# Side-chain edits in a nanobody directed at an OST-HTH/LOTUS domain-containing protein

The target was an OST-HTH/LOTUS domain-containing protein from an unclassified Pseudomonas.

Target sequence: MCCCLREAETKLAEGGWTRLEASIRWIGGTYPEQTPKRYGCSSWRHVLHESRQFEIRKFQADNERTAVWYRSKVS

Starting nanobody, numbered sequentially rather than by an antibody scheme: QVQLVESGGGLVQAGGSLRLSCAASGSVSSIAYMGWYRQAPGKERELVAAIIIRIGATYYADSVKGRFTISRDNAKNTVYLQMNSLKPEDTAVYYCAAELRGQRYNYWGQGTQVTVSS

The predicted pose of the binder on its target:
């Protein structure tokens, strides 16, 4: 279901976690036809949640706003 | 491959502060992600704070946000949990945990008791 999010994870992970905004940019540049709408979702955040294949956590880096990060679930 | 040793726990009055330390040894260059968990009697262990080691990105549980700060000293391979404005409900055994790069199993310390009296 979420091959683009998994591929972005392998390219962009930091400490085993991947920032969703970075994945969205990478997917948009690499696979512009892949959108949340193709998965029946309104956003990539929604795709992460509905797939049930990812852990989602909000991290804050430096003085930035808290952002959504994700990682694939094991087994 | 990794050993974690917590220190800094103790007894403190409500409103007080404590600083926990977690010193890592062994394959420390492979540590990618560390966190503090706590477990009160009769409750499940819960994640309190976490840090992505290389970039310093942090997570806090809602119950501690604004009161607790996780940080890391790269030179000492140590993470800290600064706990301010402590409340009796913060009473628990606090555990340090670490994940190595490429692995999803946590390594755990032995835990350190924090007791907050009213």
């Amino acid at each position: 279901m979420c091959c683009c999010l998994r591929e972005a994870e392998t390219k962009l992970a930091e400490g085993g976690w991947t920032r969703l905004e970075a994945s969205i940019r990478w997917i948009g540049g690499t696979y512009p036809e892949q959108t949340p709408k193709r998965y029946g979702c309104s956003s990539w955040r929604h795709v992460l949640h509905e797939s049930r294949q990812f852990e989602i956590r909000k991290f804050q880096a430096d003085n930035e706003r808290t952002a959504v990060w994700y990682r694939s679930k094991v087994s | 491959q990794v050993q974690l040793v917590e220190s800094g726990g103790g007894l403190v009055q409500a409103g007080g502060s404590l600083r926990l330390s977690c010193a890592a040894s062994g394959s420390v260059s492979s540590i990618a992600y560390m966190g503090w968990y706590r477990q009160a009697p009769g409750k499940e262990r819960e994640l309190v704070a976490a840090i992505i080691i290389r970039i310093g990105a942090t997570y806090y549980a809602d119950s501690v946000k604004g009161r607790f700060t996780i940080s890391r000293d790269n030179a000492k391979n140590t993470v800290y949990l600064q706990m301010n404005s402590l409340k009796p409900e913060d009473t628990a055994v606090y555990y340090c945990a670490a994940e190595l790069r490429g692995q999803r199993y946590n390594y755990w310390g032995q835990g350190t008791q924090v007791t907050v009296s009213s």

All structures and outcomes described here were predicted computationally, not measured.

1. For the nanobody edits G56L and Y59L, both in CDR2, the predicted outcome was a loss of affinity relative to the starting design, which remained the incumbent. Position 56 only grazed target Q60 with either residue. L59 kept the tyrosine's contacts with target R57 and F59 and added K58, but binder I52 and R54 no longer rested against target E14. Neither edit could be singled out.

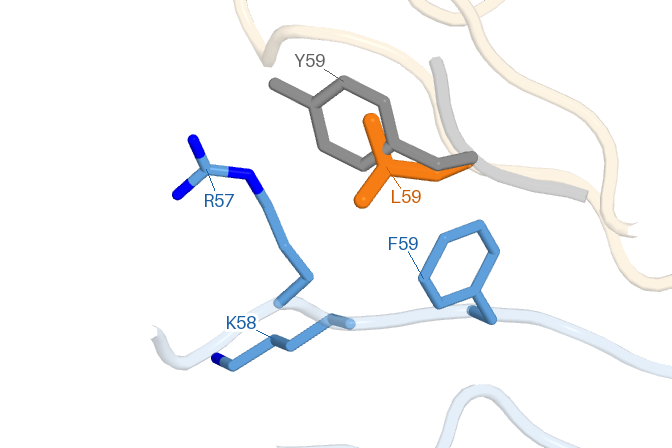
Y59L beside target R57, K58 and F59, with the old side chain gray, the new one orange and target residues blue. Dashes in these pictures mark polar contacts in a single prediction; some don't hold up in repeat predictions, and the text doesn't count them.

2. Together, A57S in CDR2 and R104P in CDR3 greatly weakened predicted binding. A57 had lain against target F59 and A61. R104 had contacted target R71, despite their like charges, and V74, and had hydrogen-bonded to the S72 backbone. The variant could not be placed reliably, so its contacts were unknown.

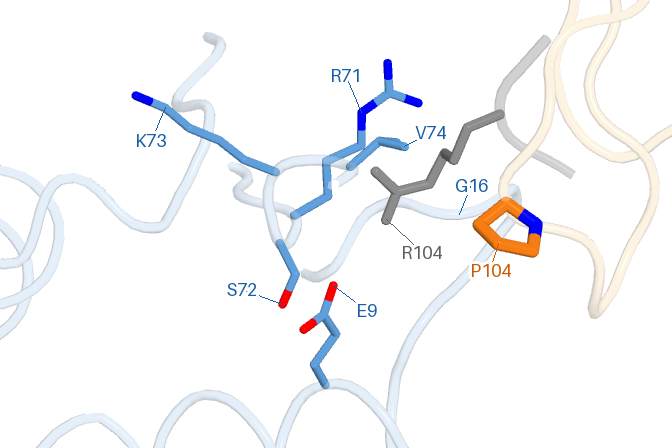
R104P near target R71, S72, K73 and V74.

3. Modelled binding by the A57L variant trailed that of the incumbent. Leucine retained the contacts with target F59 and A61 and also reached Q60 and W69, while binder I52 lost target E14. The extra bulk may have disturbed the seating of CDR2.

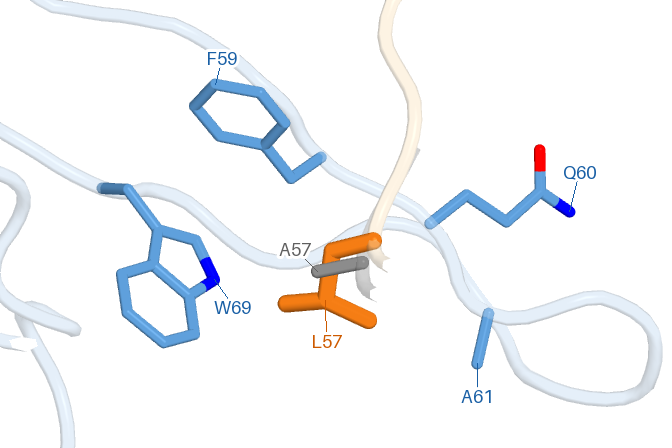
A57L among target F59, Q60, A61 and W69.

4. The computed outcome of I55L with R104A was a large loss of binding. I55, in CDR2, had touched target E14 and W69, and no dependable complex emerged for the variant. Alanine could not match arginine's reach or side-chain hydrogen bonding, although the altered branching at position 55 may also have mattered.

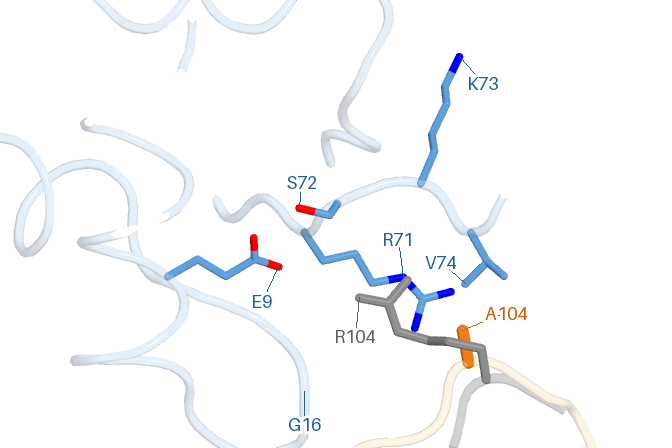
R104A beside the target stretch from R71 to V74.

5. The prediction for R104L alone was a large loss of binding, with no reliable placement on the target. Removing the positive charge near target R71 was therefore not enough. Leucine's side chain cannot donate a hydrogen bond, which suggested that the polar link to the target S72 backbone was valuable.

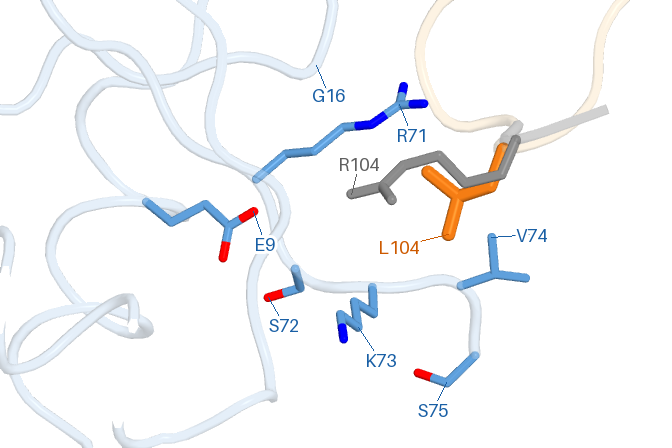
R104L with target residues R71 to S75.

6. Predicted engagement of the target waned in the variant carrying Y33F in CDR1 and I52L in CDR2. Lacking the hydroxyl, F33 lost the hydrogen bond to target R57; it also left W17, keeping only F59. L52 still met target W17, F59 and W69, but neither it nor binder R54 packed against E14. The cost could not be divided between the edits.

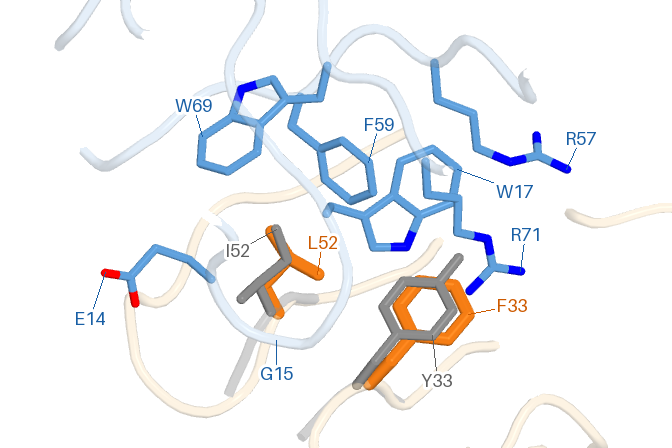
I52L and Y33F amid target E14, W17, R57, F59 and W69.

7. For Y59W with R104W, the predicted outcome was a steep loss of affinity. No trustworthy arrangement of the complex was found. A bulky indole may have fitted poorly against target R57 and F59, where the tyrosine had lain, or against R71 and V74, where the arginine had.

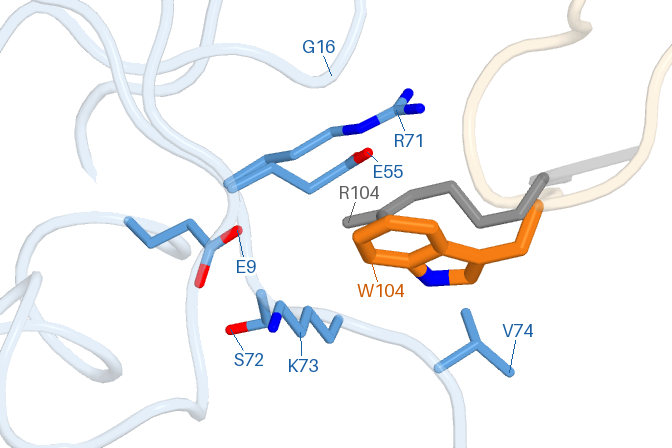
R104W near target E55, R71, S72 and V74.

8. I52W and R54Q together severely weakened modelled binding, leaving the nanobody's position uncertain. I52 had sat among target E14, W17, F59 and W69, where tryptophan may have been too large. Neutral glutamine, for its part, could not preserve the salt bridge from R54 to target E14.

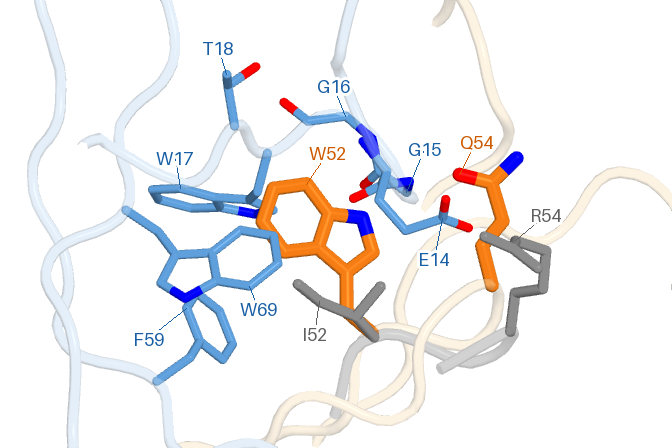
I52W and R54Q, laid onto the earlier design's pose, with target E14, W17, F59 and W69.

9. Computed binding by the variant combining Y33L and R104H fell behind that of the incumbent. Both edits replaced hydrogen-bonding residues, Y33 having engaged target R57 and R104 the target S72 backbone. The complex was too uncertain to show what the shorter side chains did instead.

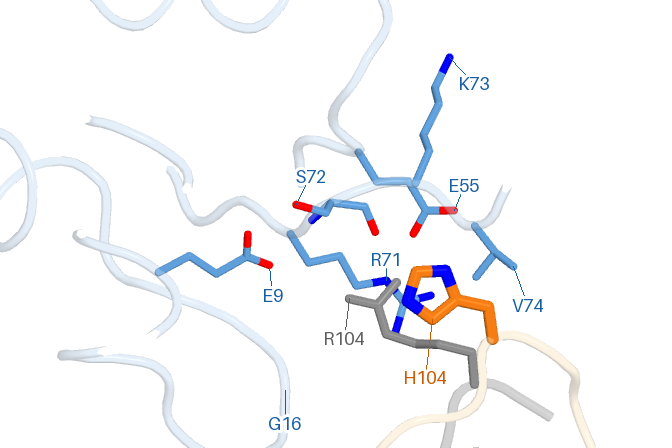
R104H alongside target E55, R71, S72 and V74.

10. The outcome of Y33L alone was a predicted gain in binding, and this variant became the incumbent. L33 kept target F59 but gave up W17 and the hydrogen bond to R57, and binder I52 also lost target W17. These contacts did not explain the gain. The result did, however, implicate R104H in the preceding loss.

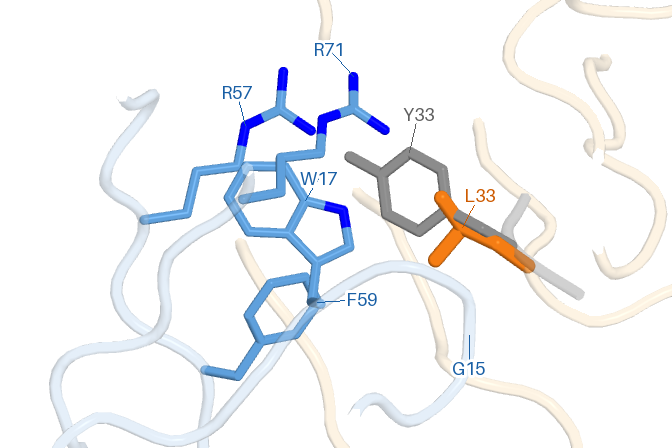
Y33L near target W17, R57 and F59.

11. The computed verdict on I52W was a large loss of binding. Isoleucine had nestled against target E14, F59 and W69, whereas tryptophan yielded no credible complex. With binder R54 left intact, this edit sufficed by itself, probably because the site lacked room for an indole.

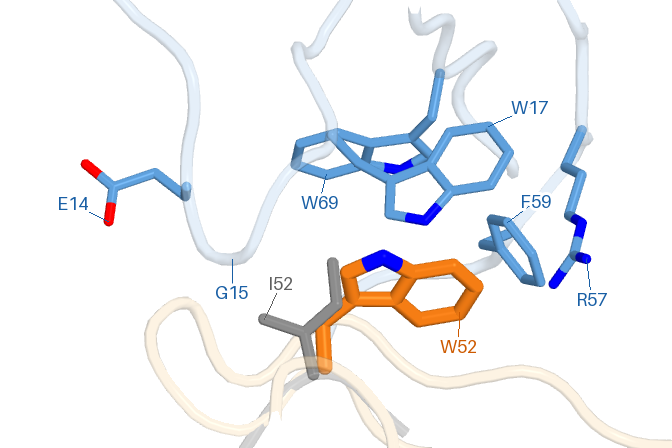
I52W among target E14, W17, F59 and W69.

12. With Y59D and R104Q, predicted engagement of the target intensified, and both edits were carried forward. D59 replaced the tyrosine's packing against target R57 with a salt bridge, while touching K58 and F59. In the incumbent, R104 had formed a salt bridge with target E55 but lain close to positively charged R71. Q104 gave up that bridge, kept the contacts with target R71, S72 and V74, and added K73 and a hydrogen bond to the V74 backbone. Elsewhere, binder I52 exchanged target E14 and W69 for G15 and W17, and binder A32 left G15. Better charge matching at either edited position plausibly helped, but neither edit was isolated.

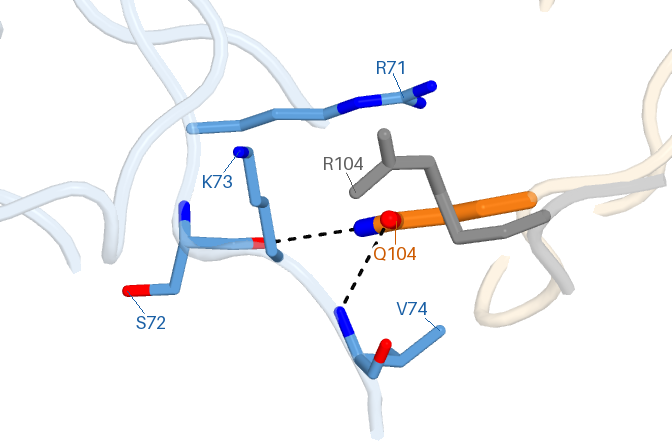
R104Q, with the old binder laid onto the new pose, beside target R71 to V74.

13. For I55L, the predicted outcome was a loss of affinity. Leucine touched target E14 and W69 as isoleucine had, but neighbouring binder R54 lost its packing against E14. Since the two residues are isomers, side-chain shape appeared to matter here.

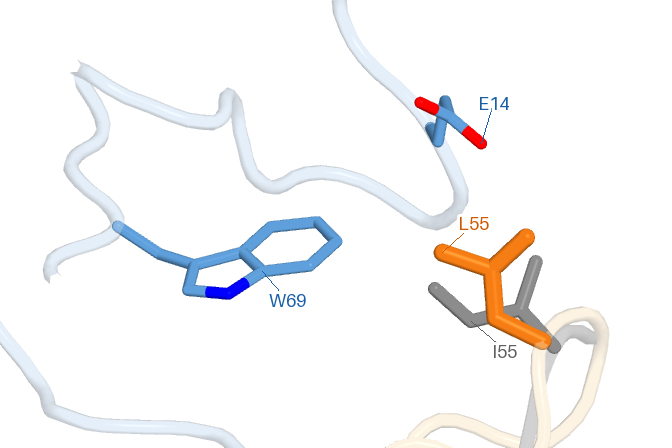
I55L with target E14 and W69.

14. R54L and D59Q jointly improved modelled binding and entered the incumbent. R54, by then resting on target E14 without a salt bridge, gave way to a leucine lying against target G15, whose lack of a side chain may allow close approach. Q59 traded the salt bridge to target R57 for a hydrogen bond and packing, keeping F59 but not K58. Either edit could have supplied the gain.

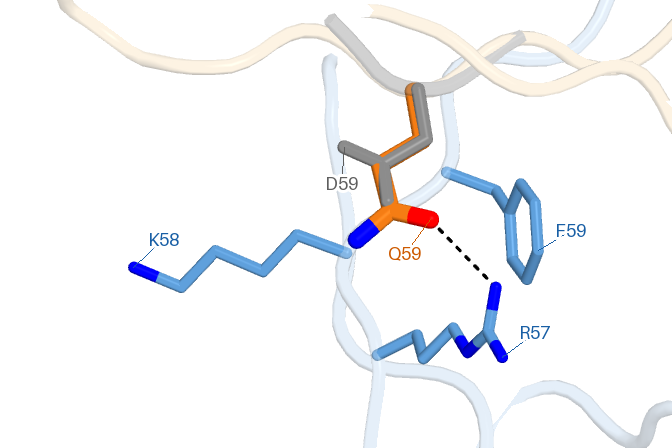
D59Q beside target R57, K58 and F59.

15. Predicted binding by the variant with Q59Y and Q104P trailed far behind that of the incumbent, and its placement was unresolved. Q59 had hydrogen-bonded to target R57, and Q104 to the backbone of target S72 and V74. Proline, which cannot donate hydrogen bonds and constrains a loop, seemed the likelier cause, as earlier designs had accommodated Y59.

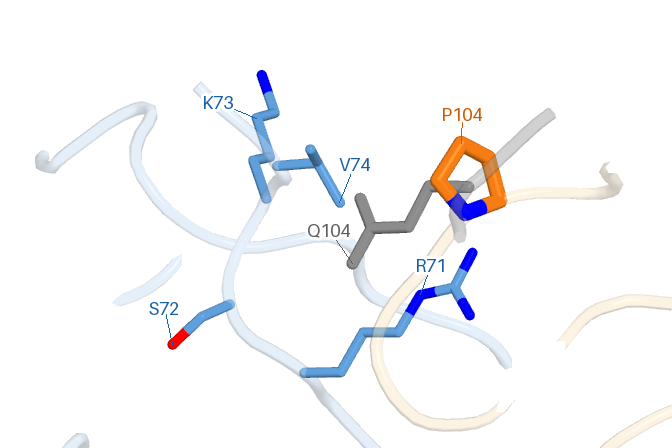
Q104P next to target R71, S72, K73 and V74.

16. The computed outcome of L33F with Q104R was a large loss of binding. F33 touched target R57 as well as F59. Arginine restored the like-charge pairing with target R71 and forfeited both K73 and the hydrogen bond to V74. Binder L54 also left target G15, while I52 regained target W69. Repulsion offered one explanation, but the phenylalanine could not be cleared.

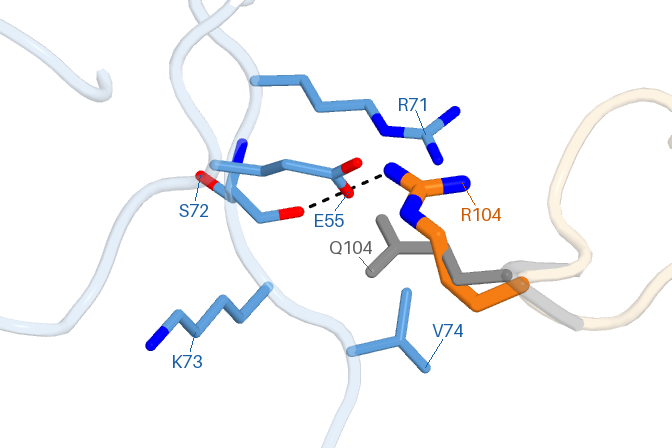
Q104R with target E55 and R71 to V74.

17. The prediction for L33F with L54S was a large loss of binding. F33 again added contact with target R57, while the small, polar S54 only brushed target G15. Lost leucine packing may have been responsible, although the presence of L33F in both this and the preceding variant also cast suspicion on the aromatic ring.

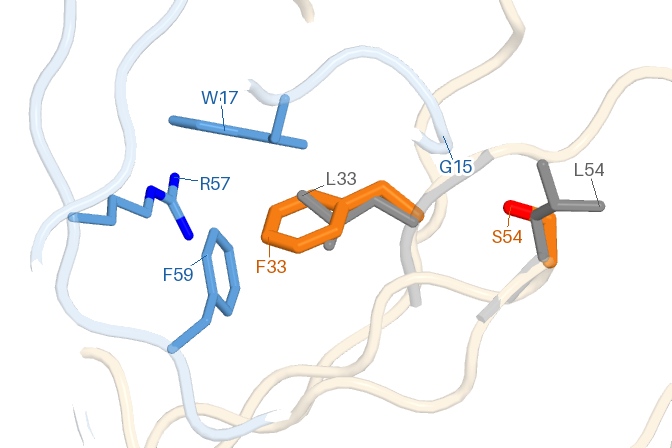
L33F and L54S near target G15, W17, R57 and F59.

The best design overall was variant 14, which carried Y33L, R54L, Y59Q and R104Q relative to the start. Its predicted binding was far better than that of the starting nanobody, and its interface was modelled with confidence.

Final sequence: QVQLVESGGGLVQAGGSLRLSCAASGSVSSIALMGWYRQAPGKERELVAAIIILIGATQYADSVKGRFTISRDNAKNTVYLQMNSLKPEDTAVYYCAAELRGQQYNYWGQGTQVTVSS

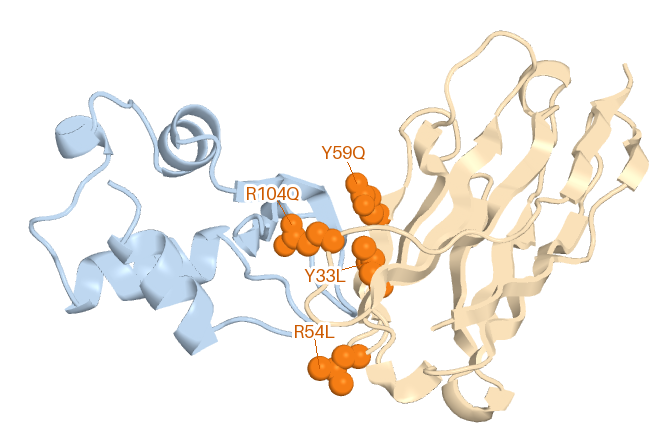
The whole final complex, with the target pale blue, the binder pale orange and side chains that differ from the start as orange spheres.

Against this target, the predictions favored aliphatic side chains on the surface around target F59 and the loop containing G15. Binder L33, I52 and A57 all met target F59, with I52 also reaching G15 and W17, and A57 reaching A61. Binder L54 covered target G15, and I55 lay against target E14 and W69. Polar contacts completed the interface: binder T58 paired backbone to backbone with target Q60, and binder E99 formed a salt bridge with target R71, though neither position was varied. The favored design placed neutral, hydrogen-bonding glutamines beside the target's arginines, with Q59 engaging R57 and Q104 lying along R71 while bonding to the backbone of S72 and V74. Both glutamines, like L54, arrived in paired edits.

The predictions most directly disfavored tryptophan at binder position 52, leucine at 55 or 57, and leucine or histidine at 104. On the weaker evidence of paired edits, they also argued against phenylalanine at 33, serine at 54, and proline, alanine, tryptophan or a return to arginine at 104.